# Antibody mutations against desulfoferrodoxin

The target is desulfoferrodoxin from Bacillota: MKLLKCPICGNVVEMVEDHGVPLMCCGKKMEEIKAGAVDAATEKHVPVLKVDGDCLTAVVGDVMHPMTPEHLISNIWIEFADSSIKKVTLTSDDEPVAKFNIAGKSGKATVYEYCNLHGLWKTEIEL

Starting antibody Fv, numbered sequentially along each chain: VH: QVQLVESGGGLVQPGRSLRLSCAASGFTFGDVDMHWVRQVPGKGLEWVSGISRKEALIVYADFVKGRFTIARDNAKNSLFLQMNSLRAEDTALYYCAKVYYDYDTGLYGMDVWGQGTTVTVSS VL: AIQMTQSPSSLSASVGDRVTITCRTSQTGGGYYNWYQQKPGKAPKLLIYDASSLQSGVPSRFSGSGYGTDFTLTISSLQPEDFATYFCQQLVMAWAAFGQGTKVEIK

Modelled complex:
């Protein structure tokens, strides 16, 4: 999964199909967002994952992250080994929690979350 | 003043049901996670169930799963525990407790407890 | 399920002694590690959160530390009012687990 951000207006886009041409927003090149590394300590942004049967629950993070209009987890994704992606979009009225159906999925999965102030974070799990 | 008050305890026969309530006051109830914790007198604390502030997470200890249901009504500042198929080993003092995350201090713990309500399951 | 084991299950000490209680979790990582004090007939009281931070109003003779799966509560100079049972806890997301407790008796 590849996300880009406008350095001026803050638009965030997913690059669905990449042909190597820069995307422009507000007269500037959009910049790729790098996910926070797992070895950057277990801060409150690293997703915590729990599998129960065919349900994967992702919570941001060990202590639930704030959800205000000014500071929130706006999206949680899961990318499966077959490159399929599921997304949950959250608002400030939600808790920073997503549940995904993982029936029939195997191999490495990566869960991403985007904080509007602190950027993109990820956790990997073997299904 | 911040306060939690449990009620609904009593003596019941095995296999019967009981519903506990916890009334909250002095804080914004919808901003906190809530828990039930039980204790046999003179014994340790045993976590029973938890529910997040907007109910996105509801979890149970294995020994009560399928028998107990935690619920909350944020409009009424109330927490509930529906206890079905009661067993003698469910006999305990039942506390409700709140967890508030204080972003200024980093506090995350069961900082306010009620005084508990006693459940006795006996023939 | 997460298992927390405290050691010792009870102890006796004199006023002024240094007391150490240890707690071990069956699983690594995740959440907060907290300590509670409970006196007879009373609800538990939060003492330490996140392994080492003192709750407001708790005397400075209480301290906590943690390493990996092992966590320690220390009372640097035991006072008569410290007679109580102490519990460790792991708290993460919407669930919790407690240690079995350590009863501290004053000689």
């Amino acid at each position: 999964m590849k996300l880009l951000k406008c350095p001026i207006c803050g638009n965030v886009v997913e690059m669905v199909e990449d042909h190597g041409v820069p995307l422009m927003c507000c007269g500037k090149k959009m910049e790729e967002i790098k996910a926070g590394a797992v070895d950057a300590a277990t801060e409150k942004h690293v997703p915590v994952l729990k599998v129960d049967g065919d349900c994967l629950t992702a919570v941001v993070g060990d202590v639930m992250h704030p959800m205000t209009p000014e500071h929130l987890i706006s999206n949680i994704w899961i990318e499966f080994a077959d490159s399929s992606i599921k997304k949950v979009t959250l608002t400030s009225d939600d808790e920073p929690v997503a549940k995904f159906n993982i029936a029939g999925k195997s191999g490495k999965a990566t869960v991403y979350e985007y904080c509007n102030l602190h950027g993109l974070w990820k956790t990997e799990i073997e299904l | 003043q911040v306060q939690l008050v449990e009620s609904g305890g009593g003596l019941v026969q095995p296999g019967r049901s009981l519903r506990l309530s916890c009334a909250a006051s002095g804080f914004t109830f919808g901003d906190v996670d809530m828990h039930w914790v039980r204790q046999v007198p003179g014994k340790g604390l045993e976590w029973v169930s938890g529910i997040s502030r907007k109910e996105a997470l509801i979890v149970y200890a294995d020994f009560v799963k399928g028998r107990f249901t935690i619920a909350r009504d944020n409009a009424k500042n109330s927490l509930f525990l529906q206890m079905n198929s009661l067993r003698a080993e469910d006999t305990a003092l039942y506390y409700c407790a709140k967890v508030y995350y204080d972003y200024d201090t980093g506090l995350y713990g069961m900082d306010v407890w009620g005084q508990g309500t006693t459940v006795t399951v006996s023939s | 399920a997460i298992q927390m084991t405290q050691s010792p299950s009870s102890l006796s000490a004199s006023v002024g002694d240094r007391v150490t209680i240890t707690c071990r979790t069956s699983q690594t990582g995740g959440g907060y590690y907290n300590w509670y004090q409970q006196k007879p007939g009373k609800a538990p009281k939060l003492l330490i959160y996140d392994a080492s931070s003192l709750q407001s109003g708790v005397p400075s003779r209480f301290s906590g530390s943690g390493y990996g799966t092992d966590f320690t509560l220390t009372i640097s100079s035991l006072q008569p009012e410290d007679f109580a049972t102490y519990f460790c806890q792991q708290l993460v997301m919407a669930w919790a687990a407690f240690g079995q407790g350590t009863k501290v008796e004053i000689k």

All structures, and all verdicts on whether binding rises, falls or holds, are computed rather than measured.

## Heavy-chain Tyr101Phe

Does Tyr101Phe strengthen or weaken the complex?

Prediction: It does neither, and the starting design remains the incumbent, the best so far. Both rings pack against target Val63 from CDR-H3, so the tyrosine hydroxyl appears dispensable.

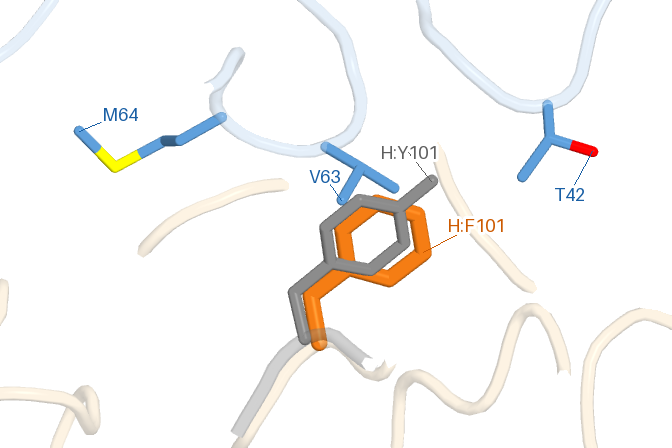
Heavy-chain Tyr101Phe, old side chain in gray and new in orange, with target Thr42, Val63 and Met64 in blue. Dashes in these pictures mark polar contacts in a single prediction; some don't hold up in repeat predictions, and the text doesn't count them.

## Heavy-chain Leu57Tyr

With Leu57Tyr, does the antibody become less sticky toward the target?

Prediction: Yes, less sticky. In CDR-H2, leucine rests on a hydrophobic patch of target Val59, Met64 and Val97. Tyrosine keeps Val59 and reaches Thr57 but loses the other two, suggesting that its ring fits poorly. New packing and a hydrogen bond between heavy-chain Tyr103 and target Glu43 do not compensate.

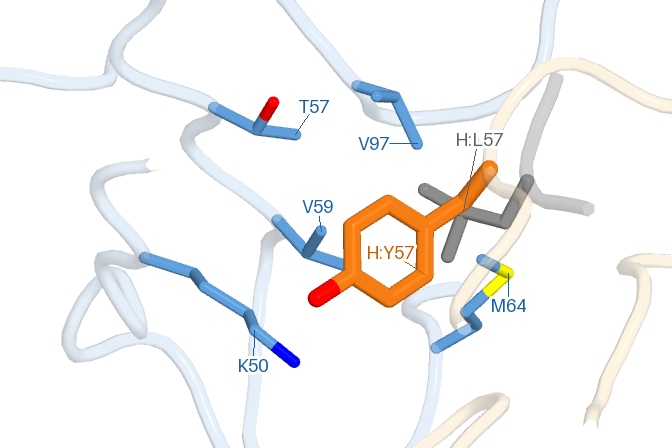
Heavy-chain Leu57Tyr with target Thr57, Val59, Met64 and Val97.

## Heavy-chain Ser52Asn

Does Ser52Asn reduce binding?

Prediction: Yes, sharply. This CDR-H2 serine hydrogen-bonds to target Glu95, as does the backbone of heavy-chain residues 54 to 56. The mutant cannot be placed reliably on the target, but the larger asparagine may disrupt that close arrangement.

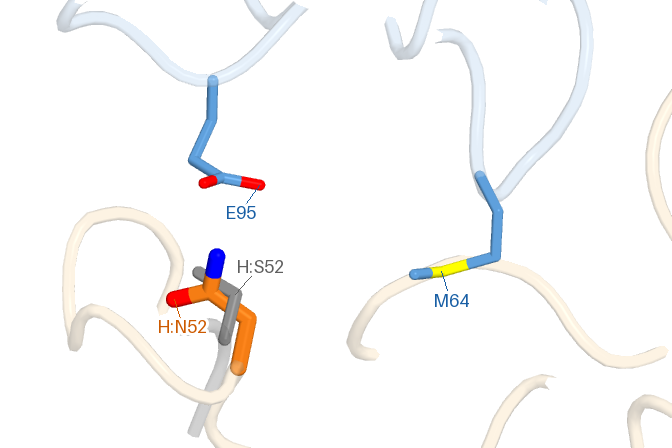
Heavy-chain Ser52Asn with target Met64 and Glu95.

## Heavy-chain Leu57Tyr and Tyr103His

Is Leu57Tyr with Tyr103His a gain, a loss or neutral for binding?

Prediction: A loss. The pair replaces both the leucine on the hydrophobic patch and the CDR-H3 tyrosine lying against target Pro66. The new contacts are too uncertain to read. Since Leu57Tyr is unfavorable alone, the histidine's own effect is unknown.

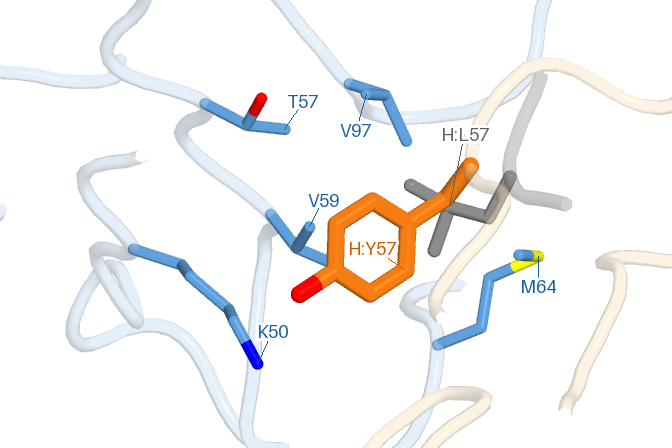
Heavy-chain Leu57Tyr, one of the two mutations, with target Thr57, Val59, Met64 and Val97.

## Heavy-chain Leu57Ser

Would swapping the incumbent for the Leu57Ser design improve our hit?

Prediction: No, it is a major setback. No dependable binding pose emerges. Small, polar serine probably cannot cover target Val59, Met64 and Val97. Together with the tyrosine result, this suggests that the patch suits a medium-sized aliphatic side chain.

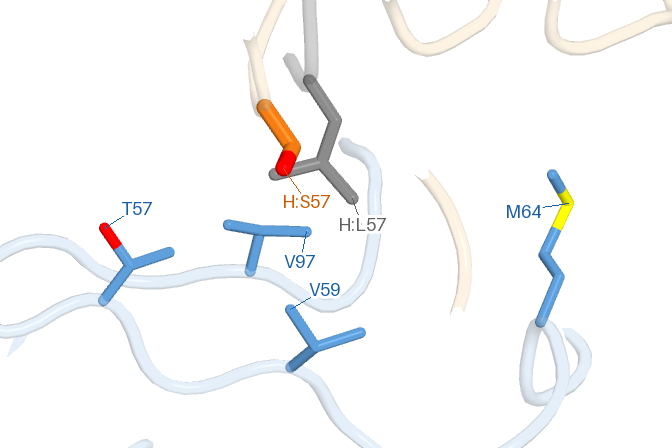
Heavy-chain Leu57Ser with target Val59, Met64 and Val97.

## Light-chain Tyr32Arg

How does Tyr32Arg alter recognition of the target?

Prediction: Recognition improves, and this design becomes the incumbent. Old and new CDR-L1 side chains both pack against target Val63, so the contacts do not explain the gain. A positive charge near target Asp62 may help, although this model shows no salt bridge.

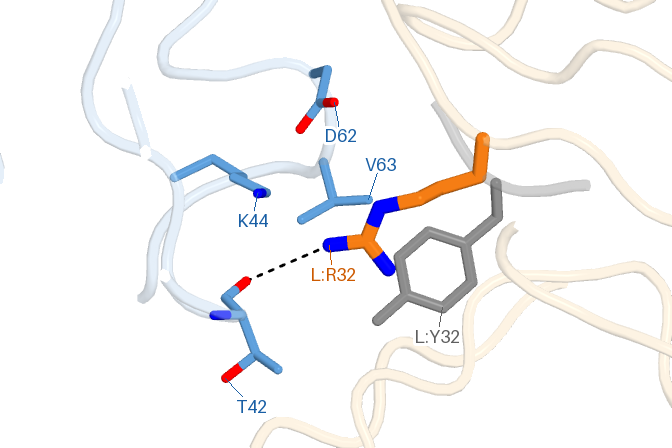
Light-chain Tyr32Arg with target Lys44, Asp62 and Val63.

## Heavy-chain Ala56Asp

Does Ala56Asp strengthen or weaken the complex?

Prediction: It weakens it greatly. The CDR-H2 alanine packs against target Glu95 and Val97. Aspartate keeps the backbone hydrogen bond to Glu95 and adds a bond to that residue's backbone, but brings negative charge close to target Asp94 and Glu95. Repulsion probably dominates. The Val97 contact also disappears, and heavy-chain Leu57 loses target Val59.

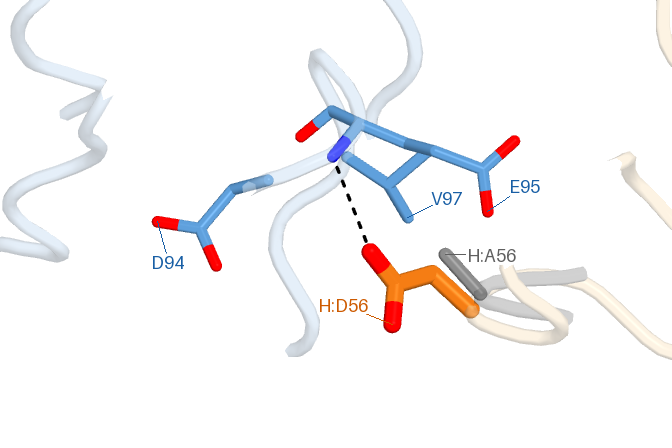
Heavy-chain Ala56Asp with target Asp94, Glu95 and Val97.

## Heavy-chain Gly106Glu

Does Gly106Glu make the antibody less sticky?

Prediction: No, it is about equally sticky, so the incumbent stays. The CDR-H3 glycine has no consistent target contact, whereas glutamate packs against target Lys44 and forms a salt bridge with it. The cost of stripping water from both charges may cancel the benefit.

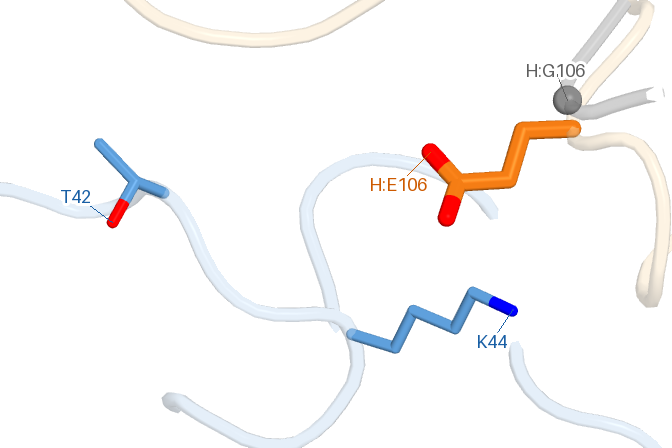
Heavy-chain Gly106Glu with target Thr42 and Lys44.

## Heavy-chain Arg53Lys and Tyr101Thr

Do Arg53Lys and Tyr101Thr together reduce binding?

Prediction: No, they increase it, and both pass into the new incumbent. In CDR-H2, Arg53 grazes target Met64 and Glu95, while lysine grazes only Glu95. Thr101 merely brushes target Val63, where tyrosine packs.

The new contacts arise elsewhere: heavy-chain Tyr103 settles against target Val63 and Met64, and light-chain Arg32 forms a salt bridge with target Asp62. Smaller side chains may let their neighbors fit better, but neither mutation can be credited separately.

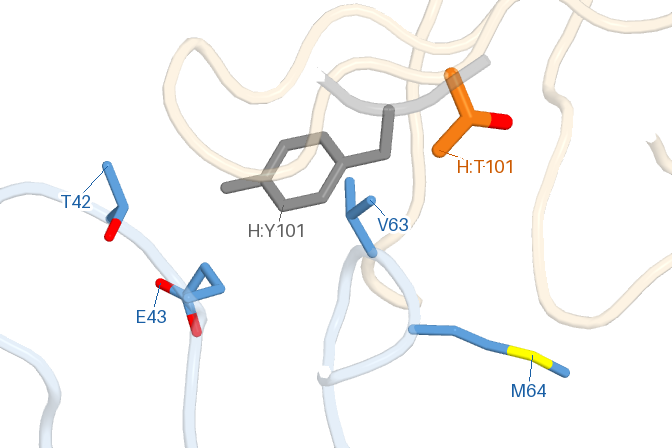
Heavy-chain Tyr101Thr, one of the two mutations, with target Glu43, Val63 and Met64.

## Light-chain Gly30Ser

Is Gly30Ser a gain, a loss or neutral for binding?

Prediction: Neutral, leaving the incumbent in place. The CDR-L1 glycine hardly reaches target Asp62. Serine hydrogen-bonds to it and packs against target Val48, yet these extra contacts bring no clear advantage.

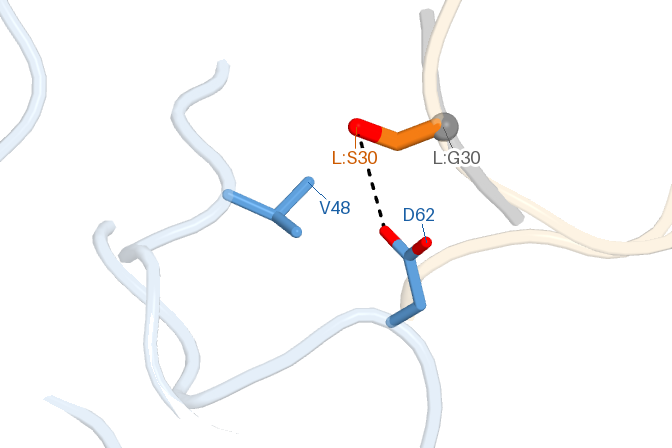
Light-chain Gly30Ser with target Val48 and Asp62.

## Heavy-chain Tyr108Thr and light-chain Gly31Ala

Would a design with heavy-chain Tyr108Thr and light-chain Gly31Ala improve on the incumbent?

Prediction: No, it is a setback. Position 108 in CDR-H3 only skims target Val63 with either side chain, while position 31 in CDR-L1 loses its faint contact with target Asp62. Heavy-chain Tyr103 also comes away from target Lys44, Met64 and His65. One or both original residues may support the loops' shape.

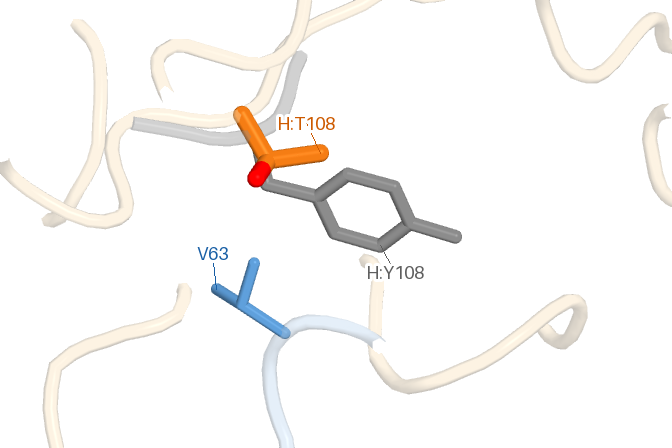
Heavy-chain Tyr108Thr, one of the two mutations, with target Val63.

## Light-chain Met93Thr

How does Met93Thr alter recognition of the target?

Prediction: Recognition is essentially unchanged, and the incumbent stays. The CDR-L3 methionine lies across target Val48, Lys50, Thr57 and Val59. Threonine packs against Val59 and Met64 instead, and hydrogen-bonds to the target backbone at Gly61, Asp62 and Met64. Light-chain Val92 gains contact with target Asp62, but heavy-chain Leu57 loses target Met64 and Val97. The polar gains seem to balance the lost packing.

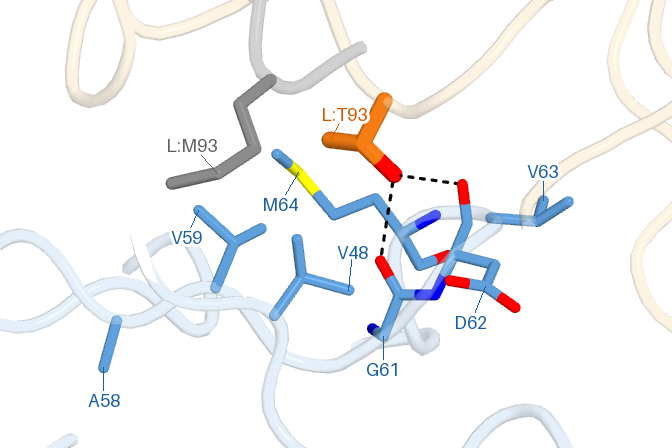
Light-chain Met93Thr with target Val48, Val59, Gly61, Asp62 and Met64.

## Light-chain Val92Phe

Does Val92Phe strengthen or weaken the complex?

Prediction: It strengthens it, giving a new incumbent. The CDR-L3 valine scarcely reaches target Val48, whereas phenylalanine spreads over Val48, Lys50, Val59 and Asp62, probably burying surface that valine leaves open.

Heavy-chain Tyr103 and Tyr108 gain hydrogen bonds with target Lys44 and Asp62, respectively, and light-chain Arg32 adds a salt bridge to target Glu43. In exchange, heavy-chain Leu57 loses target Met64 and light-chain Met93 loses target Val48.

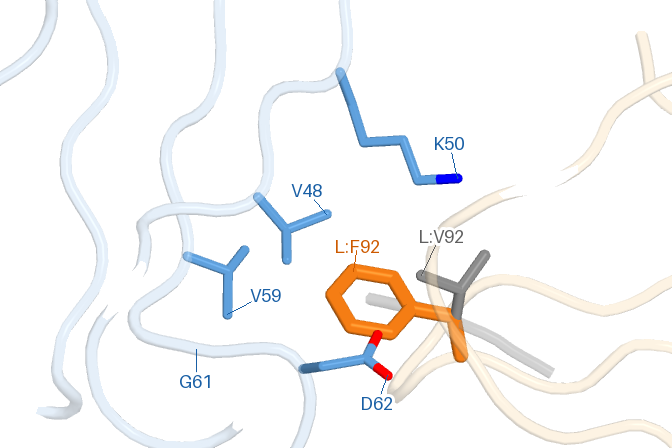
Light-chain Val92Phe with target Val48, Lys50, Val59 and Asp62.

## Heavy-chain Lys54Tyr

With Lys54Tyr, does the antibody become less sticky?

Prediction: Yes, less sticky, so lysine is kept. Both CDR-H2 residues pack against target Glu95 and bond to it through their backbone. Tyrosine, however, removes a positive charge beside an acidic loop, which may explain the loss. Heavy-chain Tyr103 also stops packing against target Lys44 and Pro66.

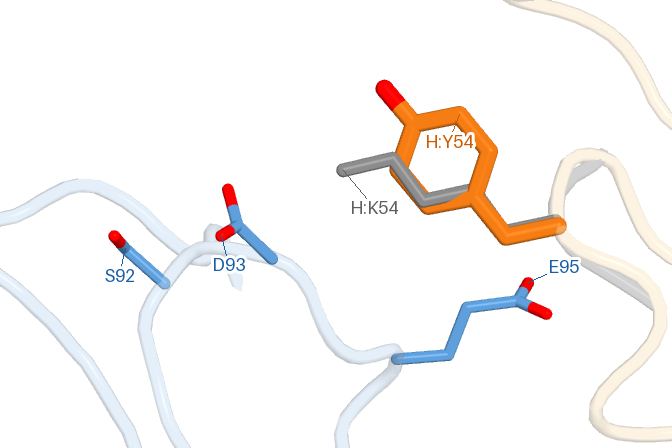
Heavy-chain Lys54Tyr with target Ser92, Asp93 and Glu95.

## The best design

The best design carries heavy-chain Arg53Lys and Tyr101Thr with light-chain Tyr32Arg and Val92Phe. It is predicted to bind far better than the start, with a confidently modelled interface.

Final sequence: VH: QVQLVESGGGLVQPGRSLRLSCAASGFTFGDVDMHWVRQVPGKGLEWVSGISKKEALIVYADFVKGRFTIARDNAKNSLFLQMNSLRAEDTALYYCAKVYTDYDTGLYGMDVWGQGTTVTVSS VL: AIQMTQSPSSLSASVGDRVTITCRTSQTGGGRYNWYQQKPGKAPKLLIYDASSLQSGVPSRFSGSGYGTDFTLTISSLQPEDFATYFCQQLFMAWAAFGQGTKVEIK

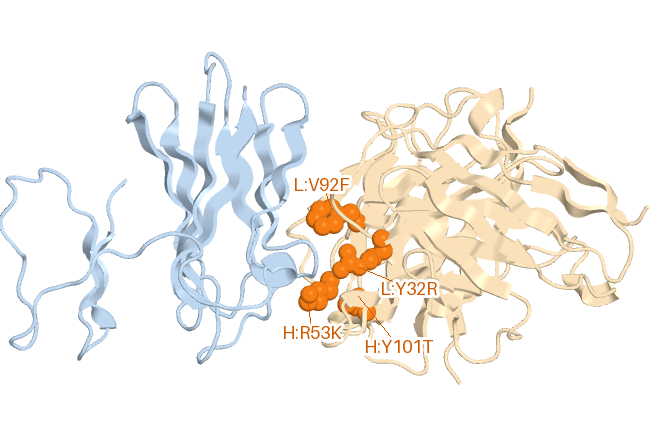
The final complex, with the target in pale blue, the antibody in pale orange and the mutated side chains as orange spheres.

## What this target wants

Around target Glu95, the predictions favor a small hydroxyl at heavy-chain 52, a positive lysine at 54 and a small, uncharged alanine at 56. They argue against asparagine at 52, tyrosine at 54 and especially an acid at 56.

On the hydrophobic surface of target Val48, Val59 and Val97, they favor leucine at heavy-chain 57, rather than tyrosine or serine, and an aromatic ring at light-chain 92. Light-chain 93 accepts methionine or threonine.

Near target Glu43 and Asp62, they favor arginine at light-chain 32, which bridges both acids in the final model. Heavy-chain Tyr103, lying against target Lys44, Val63 and Pro66, looks worth keeping, as does the combination of heavy-chain Tyr108 and light-chain Gly31, though none is tested alone. Extra polar contacts from heavy-chain 106 or light-chain 30 offer no clear predicted gain.